# Shaping a minibinder against a Shewanella cupin protein

A proline sits in a loop of the target, with a leucine just before it and a histidine close behind. Its ring offers a small nonpolar surface, and two aromatic side chains of our starting design rest against it. The target is a cupin domain-containing protein from an uncultured Shewanella species, and the binder is a helical miniprotein of 90 residues.

Target sequence: MNISISSLLLVFYFFFNSYAYAQSSEAKQQGIAVDVITQSDISWDGSPLPSYPTGQPEVTILKITIQPGVSLPIHEHPYINAGILTKGQLTVVREDNGKTLHLKAGDSITELVNIWHYGKNEGKTPAEIIVFYAGVKGKPVTILEKNQKHTSP

Starting binder: SSESEEQTEEEREVEAEQLERLEEIREVIERIKRAREEGGGEGEEEEEELRAELRQMVAWFMFVVAQNGDLSPATKARLREKLKEVEELL

In silico complex, binder last:
């Protein structure tokens, strides 16, 4: 099968222009754009989310910065919580079975509830995550696992 | 007023653990200073390892202070200030 140089250039031209047209069409959108980042009734490991608690609600939003190579203490959250990683990368590990989620900037997480886990920054730059907690007034959103005096093996 | 002057047993235990961690952080900072004074390849390698250890210890300290429900706001503020003073030794 012999393809002339002119035929090959024409095929490349069509592919290149189709790609450029798609990008241009997206840029012409006006007004409001709504994208669903996440919608879930389960945590990232497949565990079902619990019912909403009773009591006076208290919303907490944390911005957490994790330096390269740092592992956070093992902890759990008694309330539904979700976040978005805004910078870097973050690895989240379920403690009892090692199940792991890898996040890059822009990714969301529907976090574990009442399940021990930790996060670690295996990257070379700081990680930054914004996390929303749907808590109850006067109750902590994070519970630390006891007997964690030494984090480095 | 009397409530503001009293701590629970749980709060005292957590605070004591955090003060112990501050001492460990102080010790690592002193080791960093010695490694920096040595210089060269040996000193630079040791300093880099100690700084990684320091980052881990500080992260643990701050996570507990920020997240532990047994600590009062006054105790959290005191612990944050103490960490700041220790870090300034470096």
């Amino acid at each position: 099968m012999n393809i002339s140089i002119s035929s090959l250039l024409l095929v490349f031209y069509f592919f290149f222009n189709s790609y450029a047209y798609a990008q241009s069409s997206e840029a012409k959108q006006q007004g409001i754009a709504v994208d669903v980042i996440t919608q879930s009734d389960i945590s990232w490991d497949g565990s079902p989310l619990p019912s909403y608690p009773t009591g006076q609600p208290e919303v907490t939003i944390l911005k957490i910065t994790i330096q390269p190579g740092v592992s956070l203490p093992i902890h759990e959250h008694p309330y539904i919580n979700a976040g978005i990683l805004t910078k870097g990368q973050l690895t989240v590990v379920r403690e009892d079975n090692g199940k792991t989620l890898h996040l890059k900037a822009g990714d969301s997480i529907t976090e574990l509830v009442n399940i021990w886990h930790y996060g670690k920054n295996e990257g070379k730059t700081p990680a930054e995550i914004i996390v929303f907690y749907a808590g109850v007034k006067g109750k902590p959103v994070t519970i630390l696992e006891k007997n964690q005096k030494h984090t480095s093996p | 007023s009397s409530e503001s002057e009293e701590q629970t047993e749980e709060e005292r235990e957590v605070e004591a653990e955090q003060l112990e961690r501050l001492e460990e952080i102080r010790e690592v900072i002193e080791r960093i200073k010695r490694a920096r004074e040595e210089g060269g390849g040996e000193g630079e390698e040791e300093e880099e390892e100690l700084r990684a250890e320091l980052r881990q210890m500080v992260a643990w300290f701050m996570f507990v202070v920020a997240q532990n429900g047994d600590l009062s706001p006054a105790t959290k503020a005191r612990l944050r200030e103490k960490l700041k003073e220790v870090e300034e030794l470096l």

All structures and binding outcomes described here come from computation, with none measured in the laboratory.

At the start, the binder meets the target mainly through its second helix. Each variant is built on the best design so far, called the baseline, and is compared with it.

## The rim of the site

We begin with Arg55His. The binder's Arg55, on the second helix, only grazes the target's Gln67, Pro68 and Val70. Scored against the target, this variant shows a predicted loss in affinity, and the baseline stays. The complex no longer takes a dependable shape. Histidine is shorter and usually uncharged, so arginine's reach or charge may matter more than its faint contacts suggest.

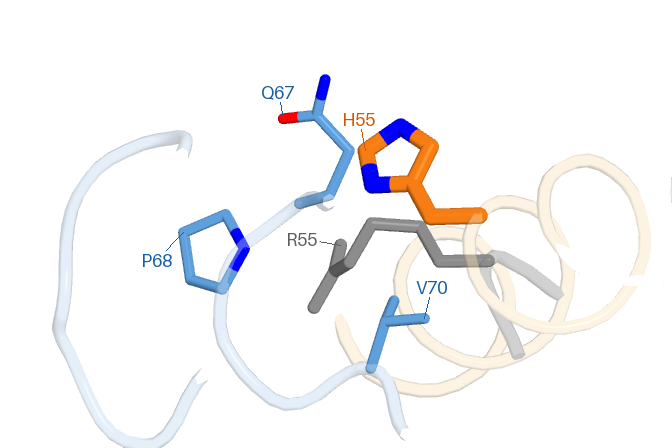
Arg55His beside the target's Gln67, Pro68 and Val70, with the old side chain gray, the new one orange and target residues blue. These views use one predicted model apiece and draw its polar contacts as dashes; some don't hold up in repeat predictions, and the text doesn't count them.

Arg21Lys changes a residue on the binder's first helix that brushes the target's Gln148 and Lys149. Our model suggests that the swap has little effect on recognition of the target, and it is not kept. Lysine lies against the target's His150 and hydrogen-bonds to it, but a new bond need not bring a net gain, especially when a flexible side chain must give up water to make it.

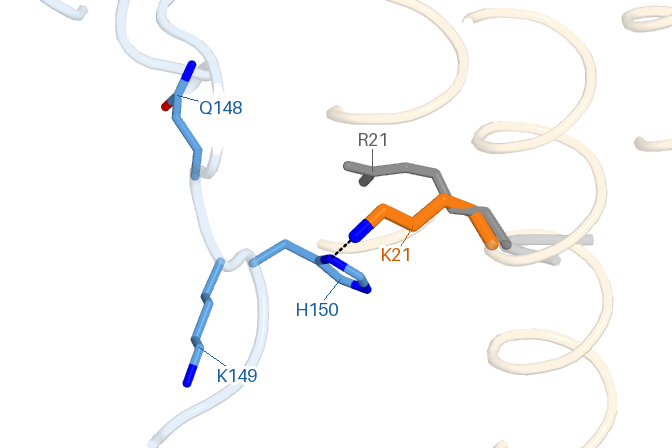
Arg21Lys with the target's Gln148, Lys149 and His150.

## The patch around the target's Pro73

Phe63Tyr adds a hydroxyl to a binder ring that nestles among the target's Leu72, Pro73, His75, Thr142 and Leu144. The swap is predicted to compromise affinity severely and is dropped. No reliable binding arrangement emerges. The likely reason is that this snug, largely nonpolar patch has neither room nor a bonding partner for the hydroxyl.

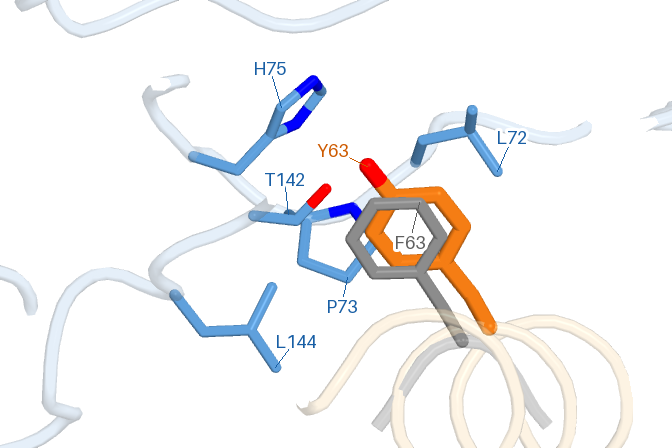
Phe63Tyr among the target's Leu72, Pro73, His75, Thr142 and Leu144.

Phe63Gln replaces the same ring, in the same surroundings, with a flexible amide. Once this swap is made, the modelled interaction is badly undermined, so phenylalanine stays. Again the binder's placement is uncertain. Glutamine probably covers too little of the patch and brings polar atoms where they are poorly satisfied.

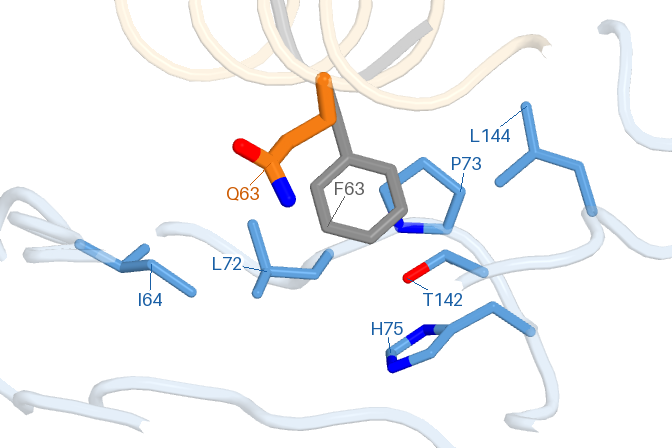
Phe63Gln, overlaid on the baseline's pose, with the target's Ile64, Leu72, Pro73, His75, Thr142 and Leu144.

## The first helix and the end of the second

Arg21Leu puts a nonpolar side chain where the binder's arginine skims the target's Gln148 and Lys149. With this swap, predicted affinity climbs sharply, and the variant becomes the baseline. Leu21 makes no lasting contact with the target in this structure, so contacts do not explain the gain. Leucine may steady the binder's helices, or it may help by removing a positive charge near the target's Lys149, which the lysine swap retained.

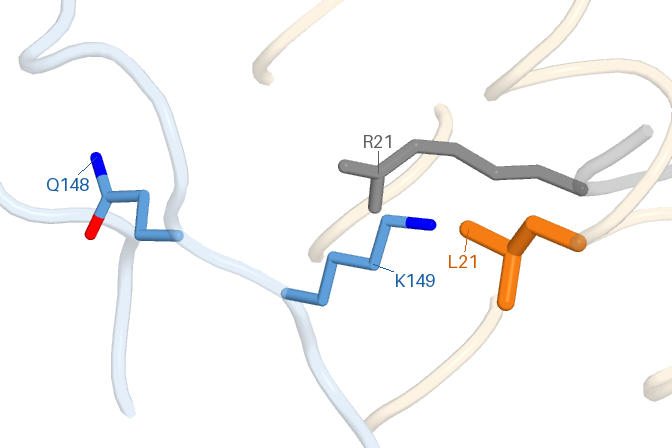
Arg21Leu near the target's Gln148 and Lys149.

Glu24Asp/Gln67Leu changes two binder residues. Glu24 lightly touches the target's His150, while Gln67 lies against the target's Thr142 and hydrogen-bonds to it. Here is what the pair does to this binder: it lowers predicted affinity, so neither swap is kept. Asp24 still grazes His150, and Leu67 still meets Thr142 but cannot make the hydrogen bond. Leucine may fit poorly, or aspartate may weaken the first helix, and the pair does not tell us which.

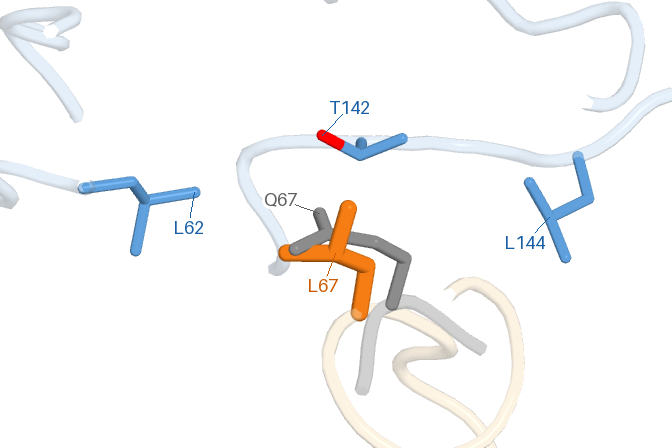
Gln67Leu with the target's Leu62, Thr142 and Leu144.

Glu17Ala/Phe63Leu combines a swap at the binder's Glu17, which has no regular target partner, with one at the ring covering the target's Leu72, Pro73, His75 and Leu144. Scored against the target, the variant shows a large predicted loss in affinity and is set aside. Its docking is too uncertain to read contacts from. Given the tyrosine and glutamine results, the missing phenylalanine is the natural suspect, since leucine is nonpolar but lacks its broad, flat face. A contribution from Glu17Ala cannot be excluded.

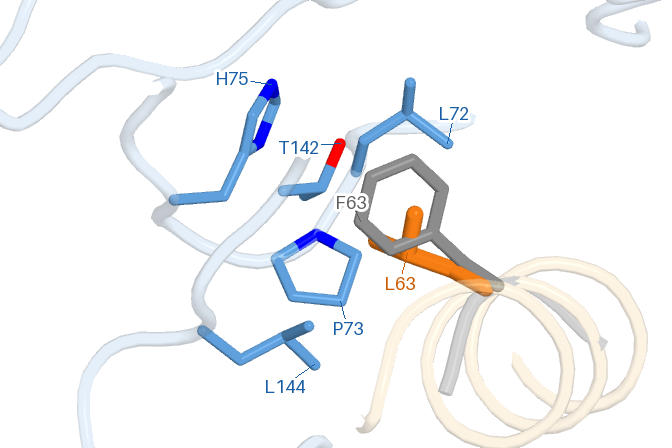
Phe63Leu, overlaid on the baseline's pose, with the target's Leu72, Pro73, His75, Thr142 and Leu144.

Gln67Met/Gly69Pro alters the binder's hydrogen-bond partner for the target's Thr142, along with a glycine in the following loop that makes no consistent target contact. Our model suggests that the pair enhances recognition of the target, and both swaps join the baseline.

Met67 gives up the hydrogen bond but lies against the target's Leu62 as well as Thr142. Pro69 meets the target's Pro140, and the binder's Trp60 gains contact with the target's Leu72. Methionine's unbranched chain may reach a surface that leucine missed, while proline may stiffen the loop. The credit belongs to the pair, but the hydrogen bond to Thr142 is evidently dispensable in this setting.

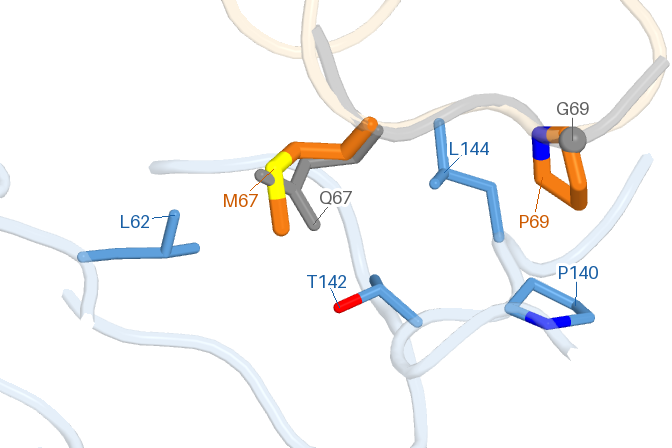
Gln67Met/Gly69Pro with the target's Leu62, Pro140, Thr142 and Leu144.

## Around the target's His150

Next comes Trp60Asn/Lys84Glu. The binder's Trp60 now spans two stretches of the target, Leu72 and Pro73 on one side and Gln148, Lys149 and His150 on the other. Lys84, on the binder's third helix, has no stable contact with the target. The pair is predicted to compromise affinity and is not kept.

Asn60 hydrogen-bonds to the backbone of His150, while the binder's Gln56 loses its own bond to that backbone. Glu84 finds no partner. A small amide seems a poor exchange for tryptophan's broad surface, although this variant alone cannot separate the two swaps.

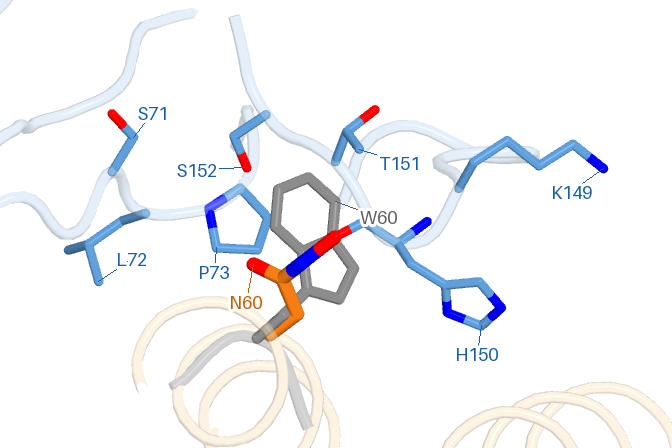
Trp60Asn with the target's Ser71, Leu72, Pro73, Lys149, His150, Thr151 and Ser152.

Trp60Arg puts a long, charged side chain in place of that bridging ring. Once it is made, the modelled interaction is greatly undermined, and tryptophan stays. Arg60 touches the target's His150 and hydrogen-bonds to the backbone of Lys149, but it leaves Leu72 and Pro73. The binder's Glu24 and Gln56 also lose their hydrogen bonds to His150, and its Met57 loses contact with that residue. Tryptophan appears to hold this target segment where other binder residues can reach it, and a positive charge beside Lys149 may add to the cost.

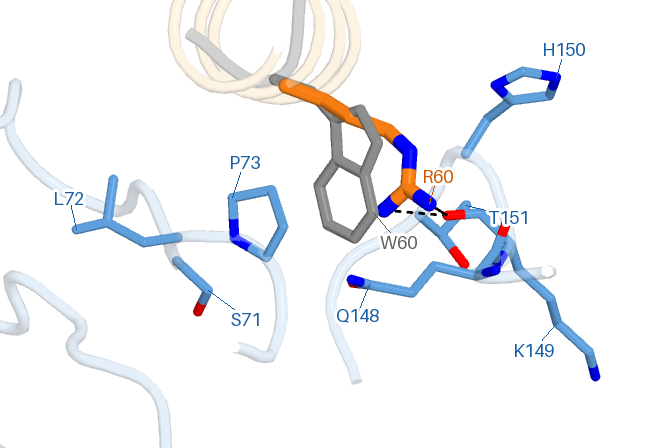
Trp60Arg with the target's Ser71, Leu72, Pro73, Gln148, Lys149, His150 and Thr151.

Arg31Lys changes a residue on the binder's first helix that makes no sustained contact with the target. Here predicted affinity is essentially preserved, and the baseline is unchanged. Lysine does not engage the target either, as we might expect for a like-for-like swap away from the interface.

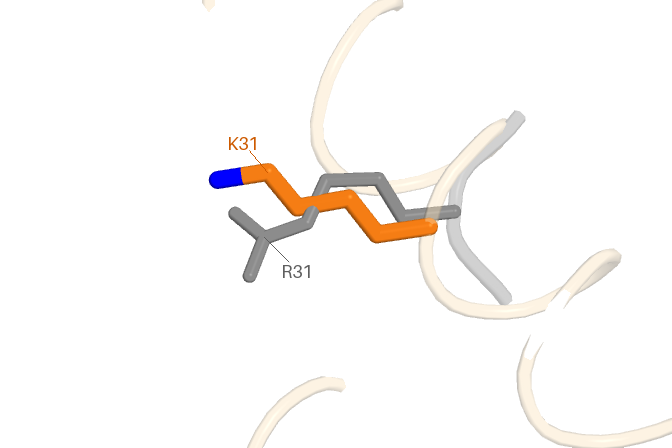
Arg31Lys, with no target residue near enough to be drawn.

Trp60Asn now appears alone, removing the ring that links the target's Leu72 and Pro73 to its Gln148, Lys149 and His150. The swap lowers this binder's predicted affinity and is dropped. Asn60 touches only His150, which loses its contact with the binder's Met57 and its backbone hydrogen bond with the binder's Gln56. This swap is thus enough to account for the earlier paired loss without Lys84Glu.

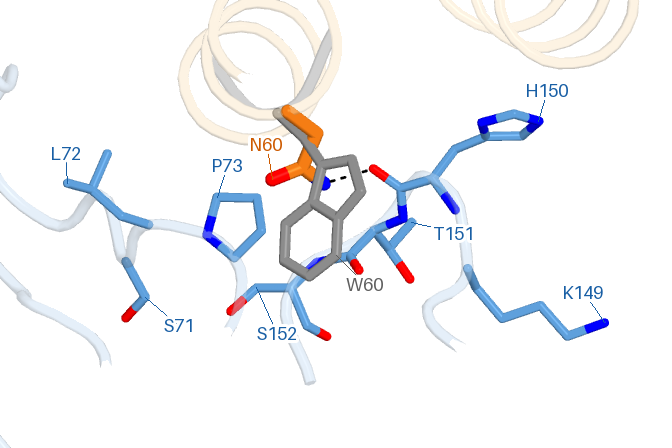
Trp60Asn alone, with the target's Ser71, Leu72, Pro73, Lys149, His150, Thr151 and Ser152.

Gln56Leu replaces the binder amide that hydrogen-bonds to the backbones of the target's Ser71 and His150. Scored against the target, the variant shows a steep predicted loss in affinity, so glutamine stays. The model cannot place the binder with confidence. Leucine is similar in size but has no side-chain hydrogen-bonding groups, which suggests that Gln56 serves to fasten these two stretches of target backbone.

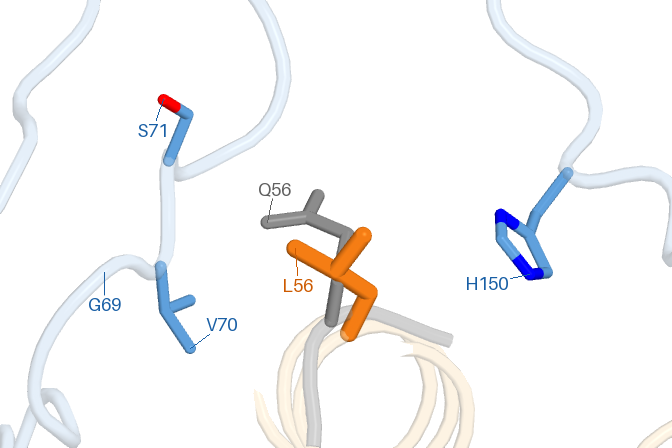
Gln56Leu with the target's Gly69, Val70, Ser71 and His150.

Trp60Ile offers a compact nonpolar side chain in place of the ring that reaches from the target's Leu72 to its His150. Our model suggests that it hinders recognition of the target, and it is not adopted. Ile60 keeps only the contact with Pro73. The binder's Gln56 settles against the target's Ser71 but loses its bond to the His150 backbone. Every replacement for Trp60 has broken that bond, so the ring's size and shape probably count as well as its nonpolar character.

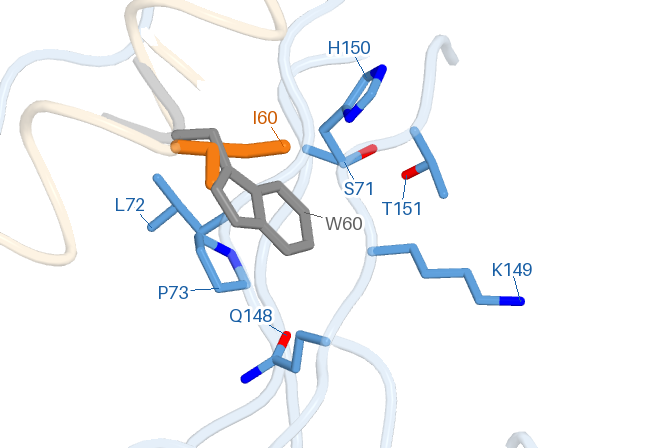
Trp60Ile with the target's Ser71, Leu72, Pro73, Gln148, Lys149, His150 and Thr151.

## The target's Val70 and the flanking charges

Ala59Gly removes a binder methyl group that rests on the target's Val70. The swap is predicted to boost affinity and enters the baseline. Gly59 has only a glancing contact with Val70, but the binder's Arg55 gains a hydrogen bond to the backbone of the target's Pro68. Glycine usually destabilizes a helix, yet here the extra room may let the helix sit in a way that brings Arg55 into reach.

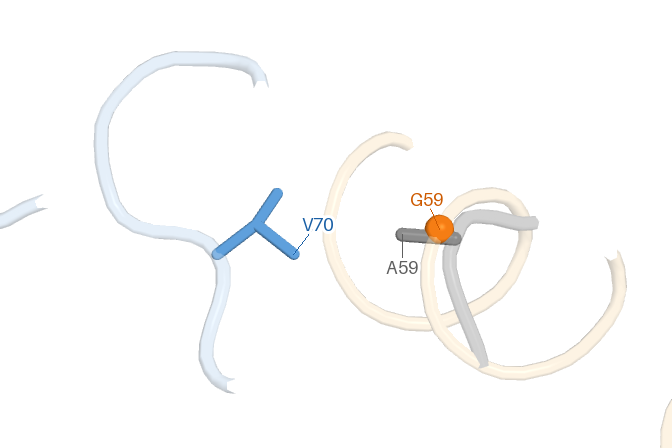
Ala59Gly beside the target's Val70.

Glu10Lys/Leu21Phe changes two residues on the binder's first helix. Glu10 just reaches the target's Lys146, and Leu21 by now lies against the target's His150. Once both swaps are made, the modelled interaction is heavily undermined, and neither is kept. Lys10 has no lasting target contact. Phe21 still meets His150, but the hydrogen bond from the binder's Glu24 to that histidine disappears. The bulkier ring may displace His150, or the reversed charge may repel Lys146, and both could contribute.

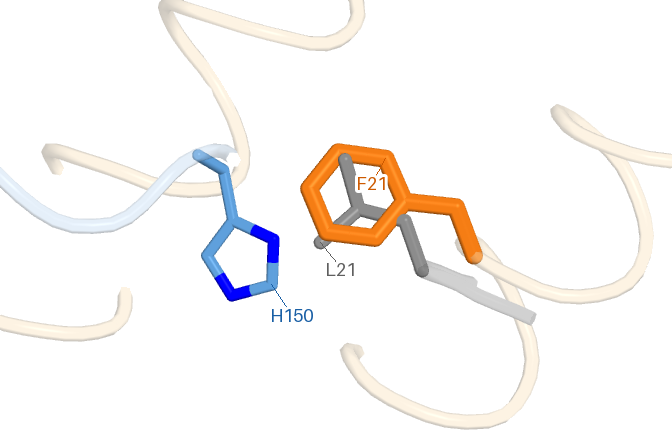
Leu21Phe beside the target's His150.

Glu10Tyr/Arg55Glu replaces the binder glutamate that grazes the target's Lys146, together with the arginine bonded to the backbone of the target's Pro68. With this pair, predicted affinity falls sharply, and the baseline stands. No well-defined complex emerges. Glutamate cannot donate a hydrogen bond to a backbone carbonyl as arginine can, and the earlier histidine swap also points to a sensitive position 55. Still, Glu10 has changed in two heavily penalized variants, so its part remains open.

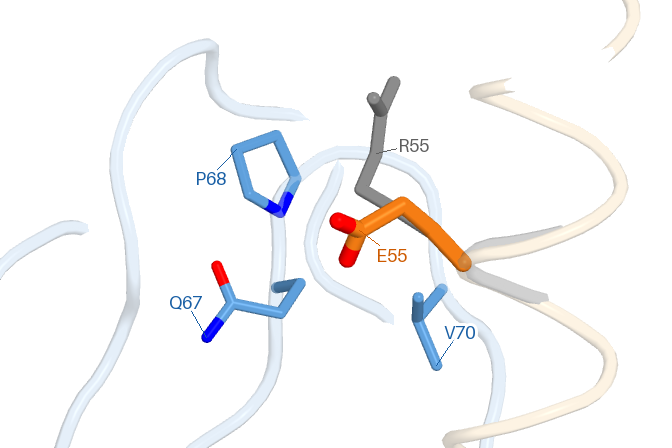
Arg55Glu with the target's Gln67, Pro68 and Val70.

Asp70Tyr changes a binder loop residue that forms a salt bridge with the target's Lys146. The swap lowers predicted affinity, so aspartate stays. Tyr70 finds no steady partner on the target, and the simplest reading is that a useful charge pair has been lost with nothing to replace it.

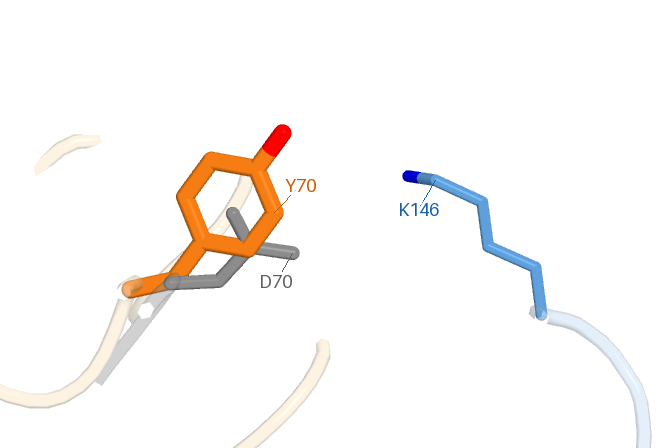
Asp70Tyr beside the target's Lys146.

## What this target wants

The best design overall carries Arg21Leu/Ala59Gly/Gln67Met/Gly69Pro. It is predicted to bind far better than the starting design, and its interface is modelled with confidence.

Final binder: SSESEEQTEEEREVEAEQLELLEEIREVIERIKRAREEGGGEGEEEEEELRAELRQMVGWFMFVVAMNPDLSPATKARLREKLKEVEELL

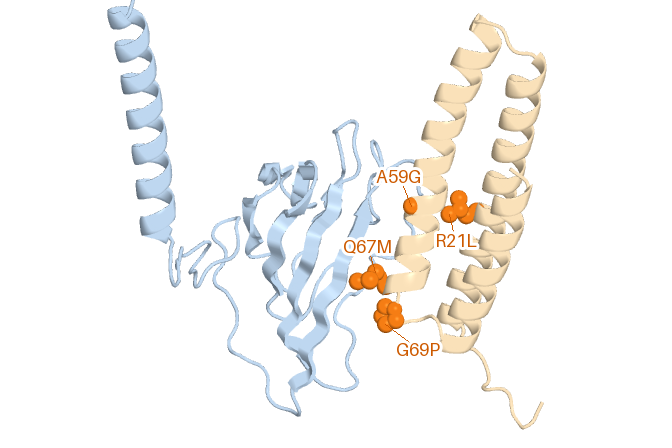
The whole final complex, with the target pale blue, the binder pale orange and the side chains that differ from the start shown as orange spheres.

The predictions favor a core of three residues on the binder's second helix. Phe63 supplies a plain aromatic ring for the target's Leu72, Pro73, His75 and Leu144. Trp60 supplies a larger one, bridging Leu72 and Pro73 to the segment ending at His150. Gln56 supplies an amide that bonds to the target's backbone at Ser71 and His150.

Around this core, the predictions favor leucine at binder position 21, arginine at 55, glycine at 59 and aspartate at 70, the last paired with the target's Lys146. They also favor Met67 and Pro69, tested only together, which extend the nonpolar contact to the target's Leu62 and Pro140. The binder's Glu24 and Met57 help enclose the target's His150, and its Val64 and Asn68 meet the target's Leu144, though none of these was changed alone.

The swaps the predictions disfavor are those that shrink either aromatic ring or make it more polar, remove the amide at 56, or give up the charges at 55 and 70. Changes to the binder's Glu10 also call for caution. A new hydrogen bond is no guarantee of a predicted gain on this target, particularly when it costs broad packing or disturbs the contacts around His150.